# Mutating a minibinder against bacterial chromate reductase

Target, chromate reductase: MEGIIFITPEHNRSLPAALKNALDVGSRPYGKSVWNSKPAMIISSSISGISGFGANHHLRQSLTFLNMPTMQQPEIYLANVQDYFNEKGELVKEDSAKFLKDALKSYLNFAEKYLK

Starting binder: GRRVFRFRSSGPPPLDDAGWLAARIVMALLLEELRDEPLTFQFVVATDDDAYFKRAVIRDGRISIRPLRADDDDPPAQLAGADERSEEIELER

Backbone model:
């Protein structure tokens, strides 16, 4: 069993239609959900300063019904994600990512409790 | 010093998509945290038009992601093949 990291933008204060459809497809047929019992992390992302609060929590609501253990704290909202990269497309802002690094450590510890 | 992570893919990277940019940040930070510790997990990356389902493997200072396949040991079989147009992506330090 593997953990799942969800990365989603926000559309109209919610998750994109394609992601919602995937959740629905993977939940069927009855009794054969691909989501059940898999530990999850939610990251909403944006190229702007608006960080996707609605998408994050709408997704979280769906994962609760799908019976996915989802890390509750910290909540992760990534804004201005293009600013992490230089002109060559290389990641160069590790210091600015300390919060996310600590959050990923928390997720690894959280998920370990559900994985073999 | 400055830490620079190089991304490799079998096609041009989607550099302007917030979801893929965020996925690259997450991959780089996991490599930094885990170093040589192996880990396998899944990403679900949503974009404006689609959702992509990948299996990620951290091993030997690399992280690679590939589409989920029906023959994976723990595959979401209903989603296998939904990510046909995605390419494999590797990150190296």
């Amino acid at each position: 069993m593997e953990g799942i990291i969800f990365i989603t933008p926000e559309h109209n204060r919610s998750l994109p239609a394609a992601l919602k459809n995937a959740l629905d497809v993977g939940s069927r047929p009855y009794g054969k959900s691909v989501w059940n019992s898999k530990p999850a992390m939610i990251i909403s992302s944006s190229i702007s300063g608006i960080s996707g609060f609605g998408a994050n929590h709408h997704l979280r609501q769906s994962l609760t019904f799908l019976n996915m253990p989802t890390m509750q704290q910290p909540e992760i909202y990534l804004a201005n994600v293009q600013d992490y990269f230089n002109e060559k497309g290389e990641l160069v802002k590790e210091d600015s990512a300390k919060f996310l690094k600590d959050a990923l450590k928390s997720y690894l510890n959280f998920a370990e409790k559900y994985l073999k | 010093g400055r830490r620079v992570f190089r991304f490799r893919s079998s096609g041009p990277p989607p550099l302007d998509d917030a979801g893929w940019l965020a996925a690259r940040i997450v991959m780089a930070l996991l490599l930094e945290e885990l170093r040589d510790e192996p880990l396998t997990f899944q990403f679900v990356v949503a974009t404006d038009d689609d959702a992509y389902f990948k299996r990620a493997v951290i091993r030997d200072g690399r992280i690679s992601i590939r589409p989920l396949r029906a023959d994976d040991d723990d595959p979401p079989a209903q989603l296998a093949g939904a990510d046909e147009r995605s390419e494999e992506i590797e990150l190296e330090r």

All structures and effects on binding were computed, and none was tested experimentally.

## Phe53 to Leu, Pro76 to Leu, Leu79 to Phe

This candidate was predicted to be a worse binder. Position 53 in strand 3 lost target Ala22. In helix 2, Leu76 added target Trp35, while position 79 traded it for Val25 and Gly26. No mutation could be blamed individually, and the starting binder remained the working design.

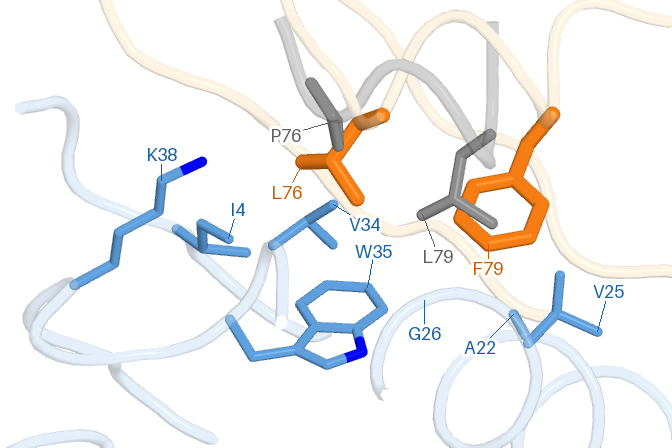
Leu79 to Phe and Pro76 to Leu (old side chains gray, new orange), with target residues including Val25, Val34 and Trp35 in blue. Dashes in these pictures mark polar contacts in a single prediction; the description keeps to bonds found in a majority of the models.

## Glu32 to Arg

The computed binding call for Glu32 to Arg was a loss. This helix 1 position switched its salt bridge from target Lys101 to Glu94. Although binder Glu33 took over Lys101, the original pairing apparently suited the site better and was retained.

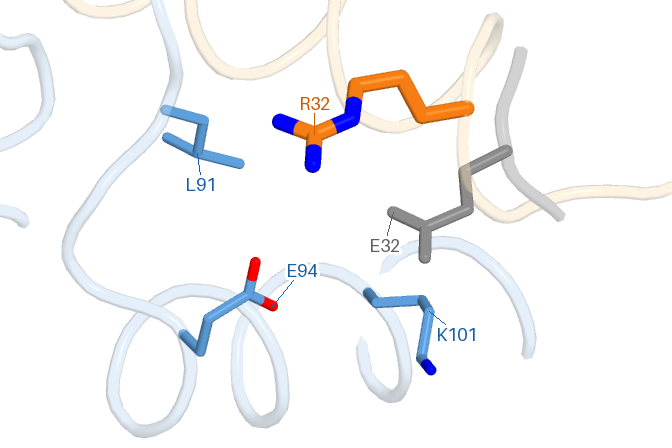
Glu32 to Arg, with target Glu94 and Lys101.

## Arg3 to Asn, Glu33 to Arg, Asp49 to Ser

These mutations lowered predicted affinity and were dropped. Loop position 3 lost its backbone hydrogen bond to target Glu94, and position 33 in helix 1 left target Lys105, possibly through charge repulsion. Loop position 49 stayed peripheral.

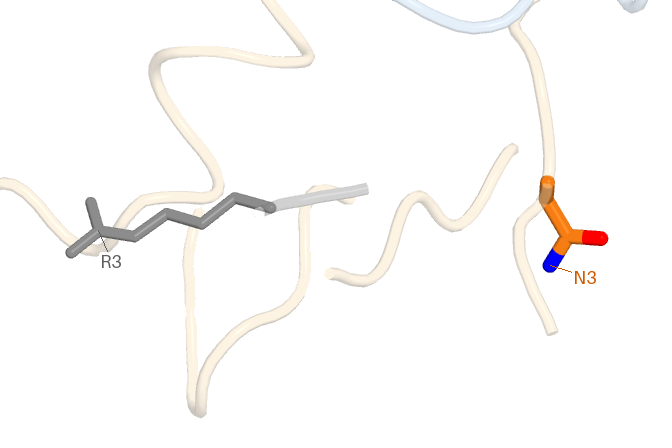
Arg3 to Asn, with the old binder overlaid on the new pose.

## Arg55 to His

With Arg55 changed to His, the binder was expected to grip far more loosely. Strand 3 lost its salt bridge to target Glu2, presumably because histidine is shorter and mostly uncharged. Arginine stayed.

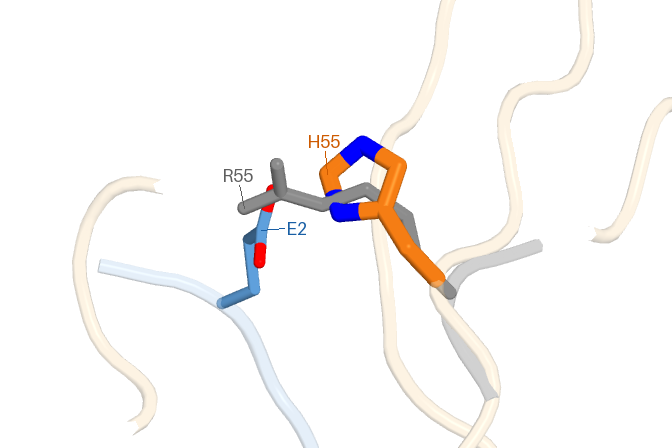
Arg55 to His, with target Glu2.

## Leu34 to Tyr

Leu34 to Tyr gave a better predicted binder, which became the working design. In helix 1, tyrosine kept leucine's contact with target Leu108 and added Lys105. A large ring with a polar tip plausibly suited this boundary between hydrophobic and charged surface.

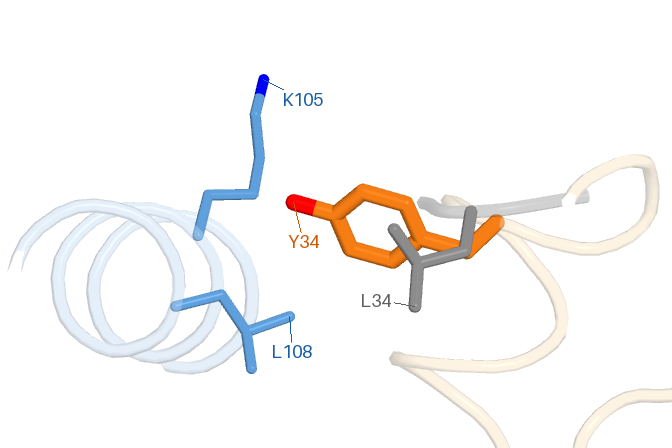
Leu34 to Tyr, with target Lys105 and Leu108.

## Leu29 to Tyr, Phe41 to His

The binding prediction was essentially no change, so neither mutation was kept. Tyr29 in helix 1 met the same target residues as leucine: Ala97, Leu100 and Lys101. His41 in strand 2 added hydrogen bonds to target Tyr107 and the Gly3 backbone, perhaps offset by the cost of burying a polar ring.

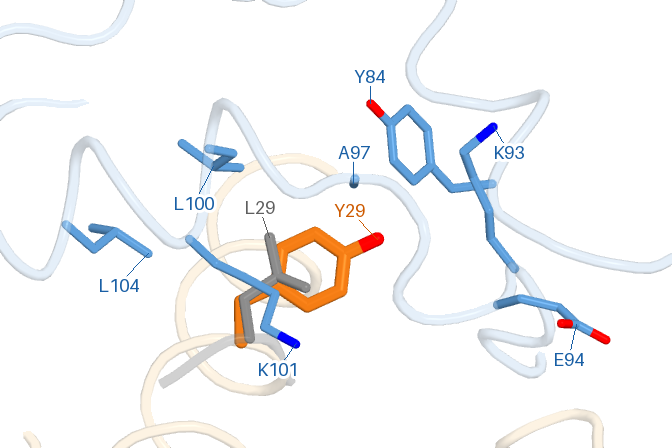
Leu29 to Tyr, with target Ala97, Leu100 and Lys101.

## Arg3 to Lys, Ala46 to Leu

This pair sharply reduced modeled affinity and was discarded. Loop position 3 exchanged its backbone bond with target Leu91 for one with Glu94, and binder Phe5 lost target Phe85 and Gly89. Leu46 in strand 2 kept alanine's contacts, suggesting that the trouble lay near the binder's N terminus.

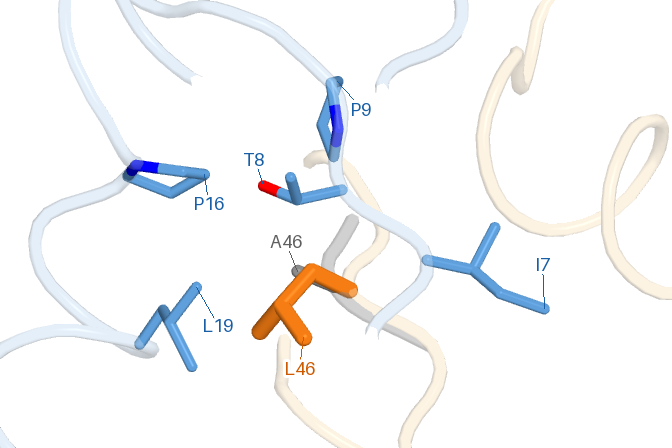
Ala46 to Leu, with target Ile7, Thr8 and Leu19.

## Phe7 to Met, Val26 to Ala, Leu79 to Asn

This candidate was expected to hold about as tightly as the working design, which stood. Met7 in strand 1 still met target Phe85, and Ala26 in helix 1 still met target Leu104. Position 79 in helix 2 lost target Ala22 without evident net cost.

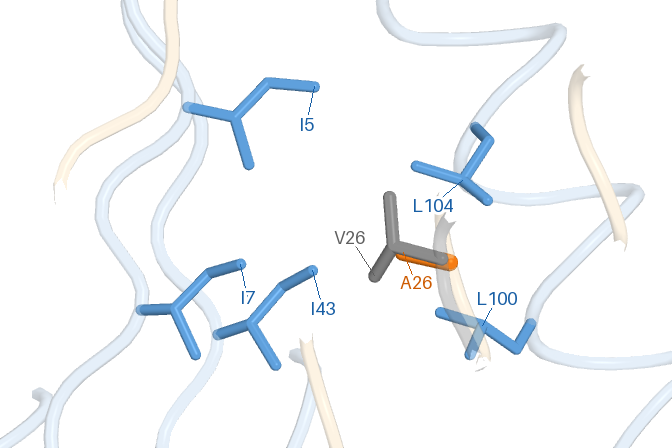
Val26 to Ala, with target Ile7 and Leu104.

## Gln42 to Asn, Pro76 to Leu

Predicted to bind better, this pair was carried forward. The shorter Asn42 in strand 2 gave up target Glu2 but kept its backbone pairing with Ile5. In helix 2, Leu76 settled against target Ile4 and Trp35, where proline had only grazed the surface. That hydrophobic packing may have helped, though neither mutation was tried alone.

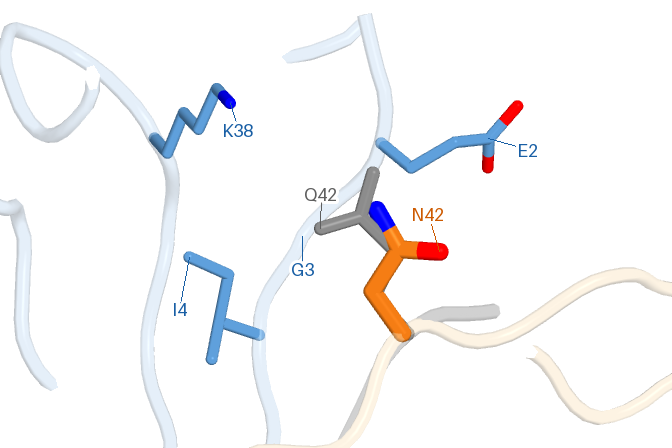
Gln42 to Asn, with target Glu2, Gly3 and Ile4.

## Thr40 to Pro, Lys54 to Ala, Pro75 to Ala

The binding call was a predicted loss, and the trio was set aside. Position 40 in strand 2 moved from target Glu2 to Gly3 and Leu108. Position 54 in strand 3 remained off the interface, and position 75 in helix 2 kept target Val34. Elsewhere, binder Arg3 lost its backbone bond with target Leu91, which may have contributed.

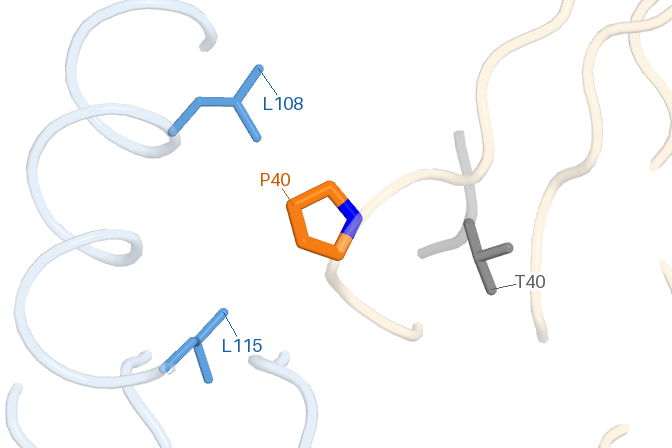
Thr40 to Pro, with target Leu108 and Leu115 and the old binder overlaid on the new pose.

## Leu21 to Ile, Ala56 to Gly

These mutations left computed affinity about the same and were not adopted. Ile21 in helix 1, similar to leucine in size and hydrophobicity, still lay against target Val81 and Gln82. Position 56 in strand 3 made no lasting contact either way.

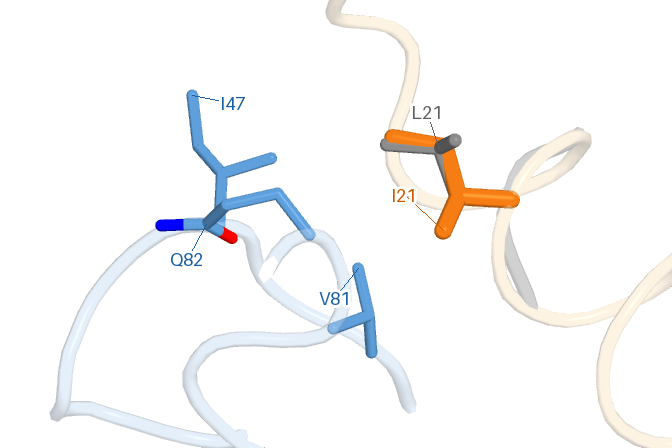
Leu21 to Ile, with target Val81 and Gln82.

## Val4 to Thr

Once Val4 became Thr, the predicted grip was about as tight as before. This strand 1 residue engaged target Gly89 and Glu90, which valine had only brushed, but the added contact brought no evident benefit. Valine stayed.

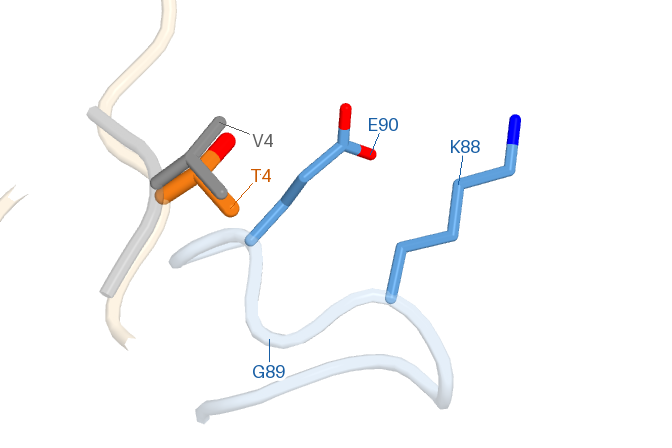
Val4 to Thr, with target Lys88, Gly89 and Glu90.

## Val44 to Leu, Thr47 to Val

This candidate was modeled as a worse binder and rejected. Leu44 preserved strand 2's backbone pairing but traded target Ile4 and Trp35 for Leu19, so compact, beta-branched valine may have fitted better. Loop position 47 lost its faint contacts around target His11.

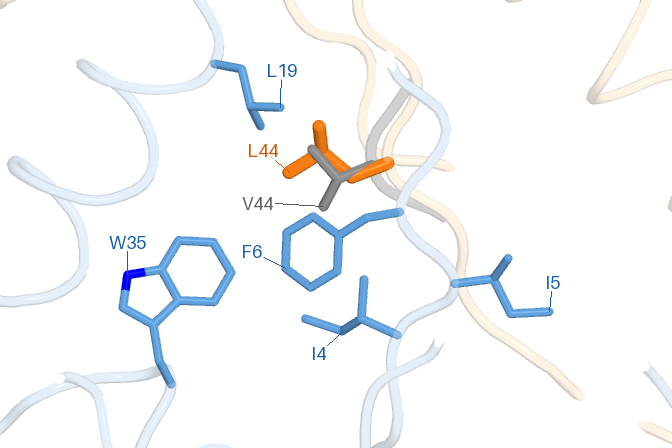
Val44 to Leu, with target Ile4, Phe6, Leu19 and Trp35.

## Ala23 to Leu, Leu39 to Arg, Pro75 to Ala

The computed call was a gain in binding, and all three entered the working design. Leu23 in helix 1 rested on target Ile7, which alanine had scarcely reached. Position 39 in strand 2 stayed marginal, and Ala75 in helix 2 kept target Val34. Covering the hydrophobic Ile7 was a plausible explanation, though its effect was not isolated.

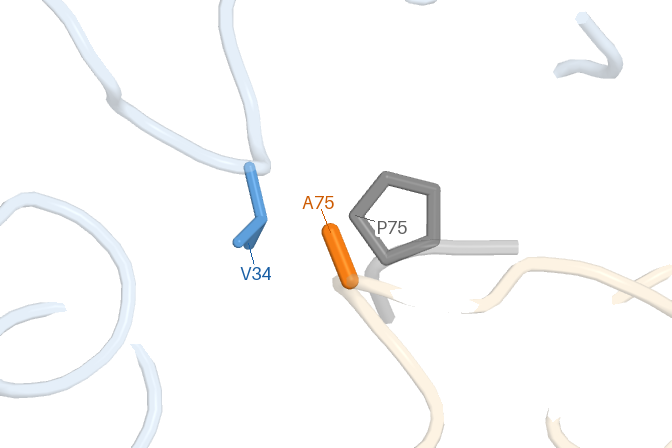
Pro75 to Ala, with target Val34.

## Asp16 to Pro, Thr40 to Pro

The two prolines did not appreciably alter predicted affinity and were left out. Loop position 16 lost a glancing contact with target Ile47. Position 40 in strand 2 lost its hydrogen bond to target Glu2, which therefore seemed dispensable.

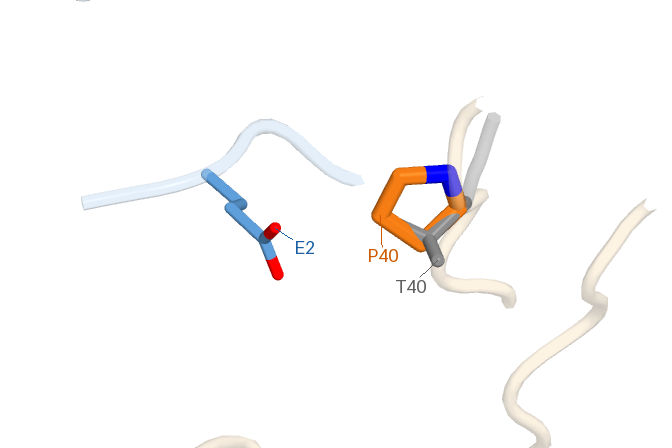
Thr40 to Pro, with target Glu2.

## Phe43 to Leu, Ala46 to Arg

With these strand 2 mutations, the binder was expected to hold more loosely, so neither was kept. Leu43 lost target Ile7, while Arg46 gained target Pro9 and Ala18 but lost Leu19. Removing the ring or placing a charge in mostly nonpolar surroundings could have been responsible.

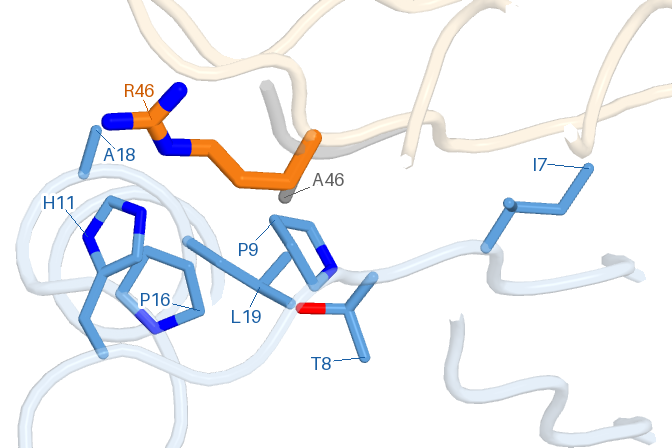
Ala46 to Arg, with target Pro9, Ala18 and Leu19.

## Val4 to Phe, Ala46 to Leu

This pair was predicted to be neutral and was not retained. Phe4 in strand 1 leaned on target Lys88 and Glu90. Leu46 in strand 2 added target Pro9 and Ala18, while binder Ala51 lost the latter. Leucine thus seemed tolerable, pointing to Lys3 in the earlier large loss, although the backgrounds differed.

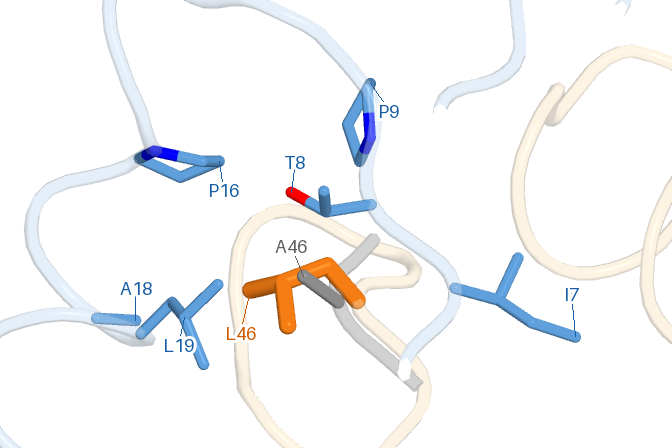
Ala46 to Leu, with target Pro9, Pro16 and Ala18.

## Phe5 to Met, Glu32 to Pro, Phe53 to Met

The modeled binding call was a loss, leaving the working design unchanged. Met5 in strand 1 lost target Phe85, Leu91 and the Gly89 backbone bond, and Met53 in strand 3 lost target Trp35. Pro32 removed the salt bridge to target Lys101 and may have strained helix 1. Any of these could have mattered.

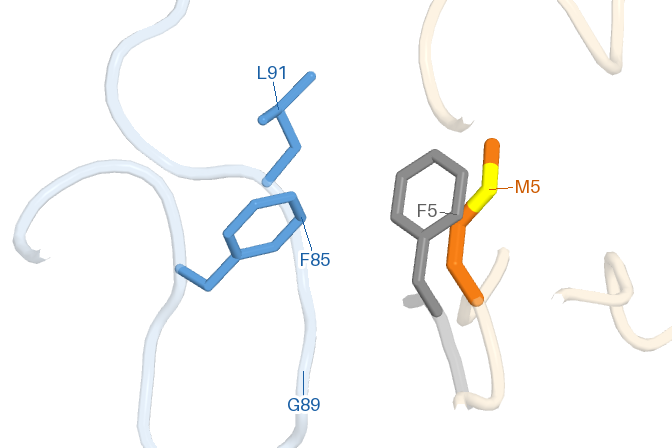
Phe5 to Met, with target Phe85, Gly89 and Leu91.

## Arg3 to Gln, Asp48 to Thr, Leu79 to Ala

After these mutations the expected grip was much the same, and none was adopted. In the loops, Gln3 preserved the backbone bond with target Leu91, and position 48 still only skimmed target His11. Ala79 in helix 2 withdrew from target Val25, Gly26 and Trp35, again suggesting a tolerant position.

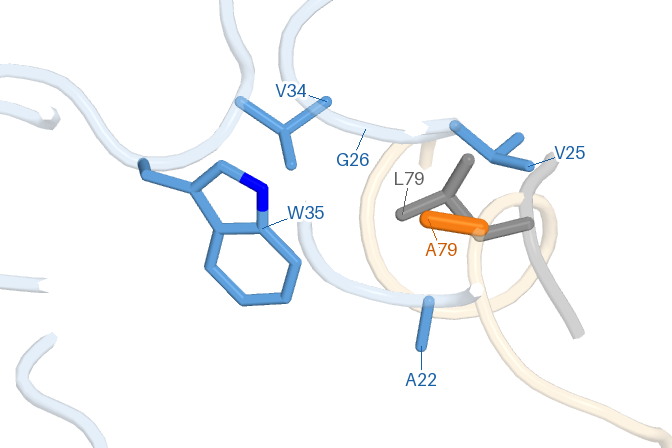
Leu79 to Ala, with target Val25, Gly26 and Trp35.

## The final design and what the target wanted

The best design combined Ala23 to Leu, Leu34 to Tyr, Leu39 to Arg, Gln42 to Asn, Pro75 to Ala and Pro76 to Leu. It was predicted to bind far better than the start, with a confidently modeled interface.

Final binder: GRRVFRFRSSGPPPLDDAGWLALRIVMALLLEEYRDEPRTFNFVVATDDDAYFKRAVIRDGRISIRPLRADDDDALAQLAGADERSEEIELER

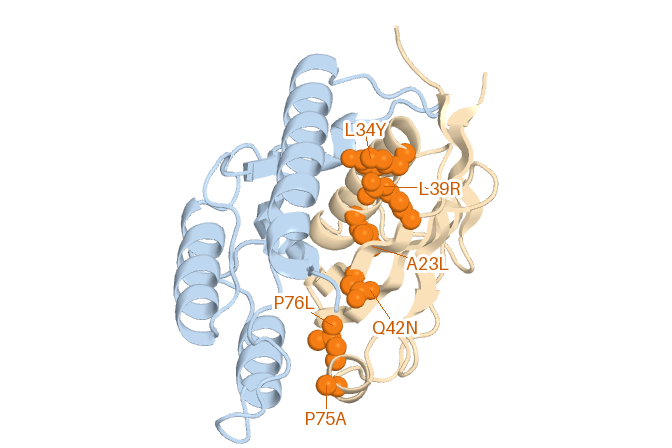
The final complex, with the target pale blue, the binder pale orange and mutated side chains as orange spheres.

The predictions favored a binder strand pairing its backbone with target Ile5 and Ile7 through positions 42, 44 and 46, surrounded by hydrophobic packing. Tyrosine at 34, beside target Leu108, was the only gain isolated. Leucines at 23 and 76, covering target Ile7 and Trp35 respectively, belonged to favored combinations. Charge pairing also counted: the models preferred Arg55 opposite target Glu2 and Glu32 opposite target Lys101.

The predictions argued against breaking those salt bridges and, less certainly because mutations came together, against replacing binder Phe5, Phe43 or Phe53, enlarging Val44, charging position 46, or disturbing position 3's backbone bond with target Leu91. Binder positions 4, 21 and 79 appeared more forgiving, and extra contacts alone did not ensure better predicted binding.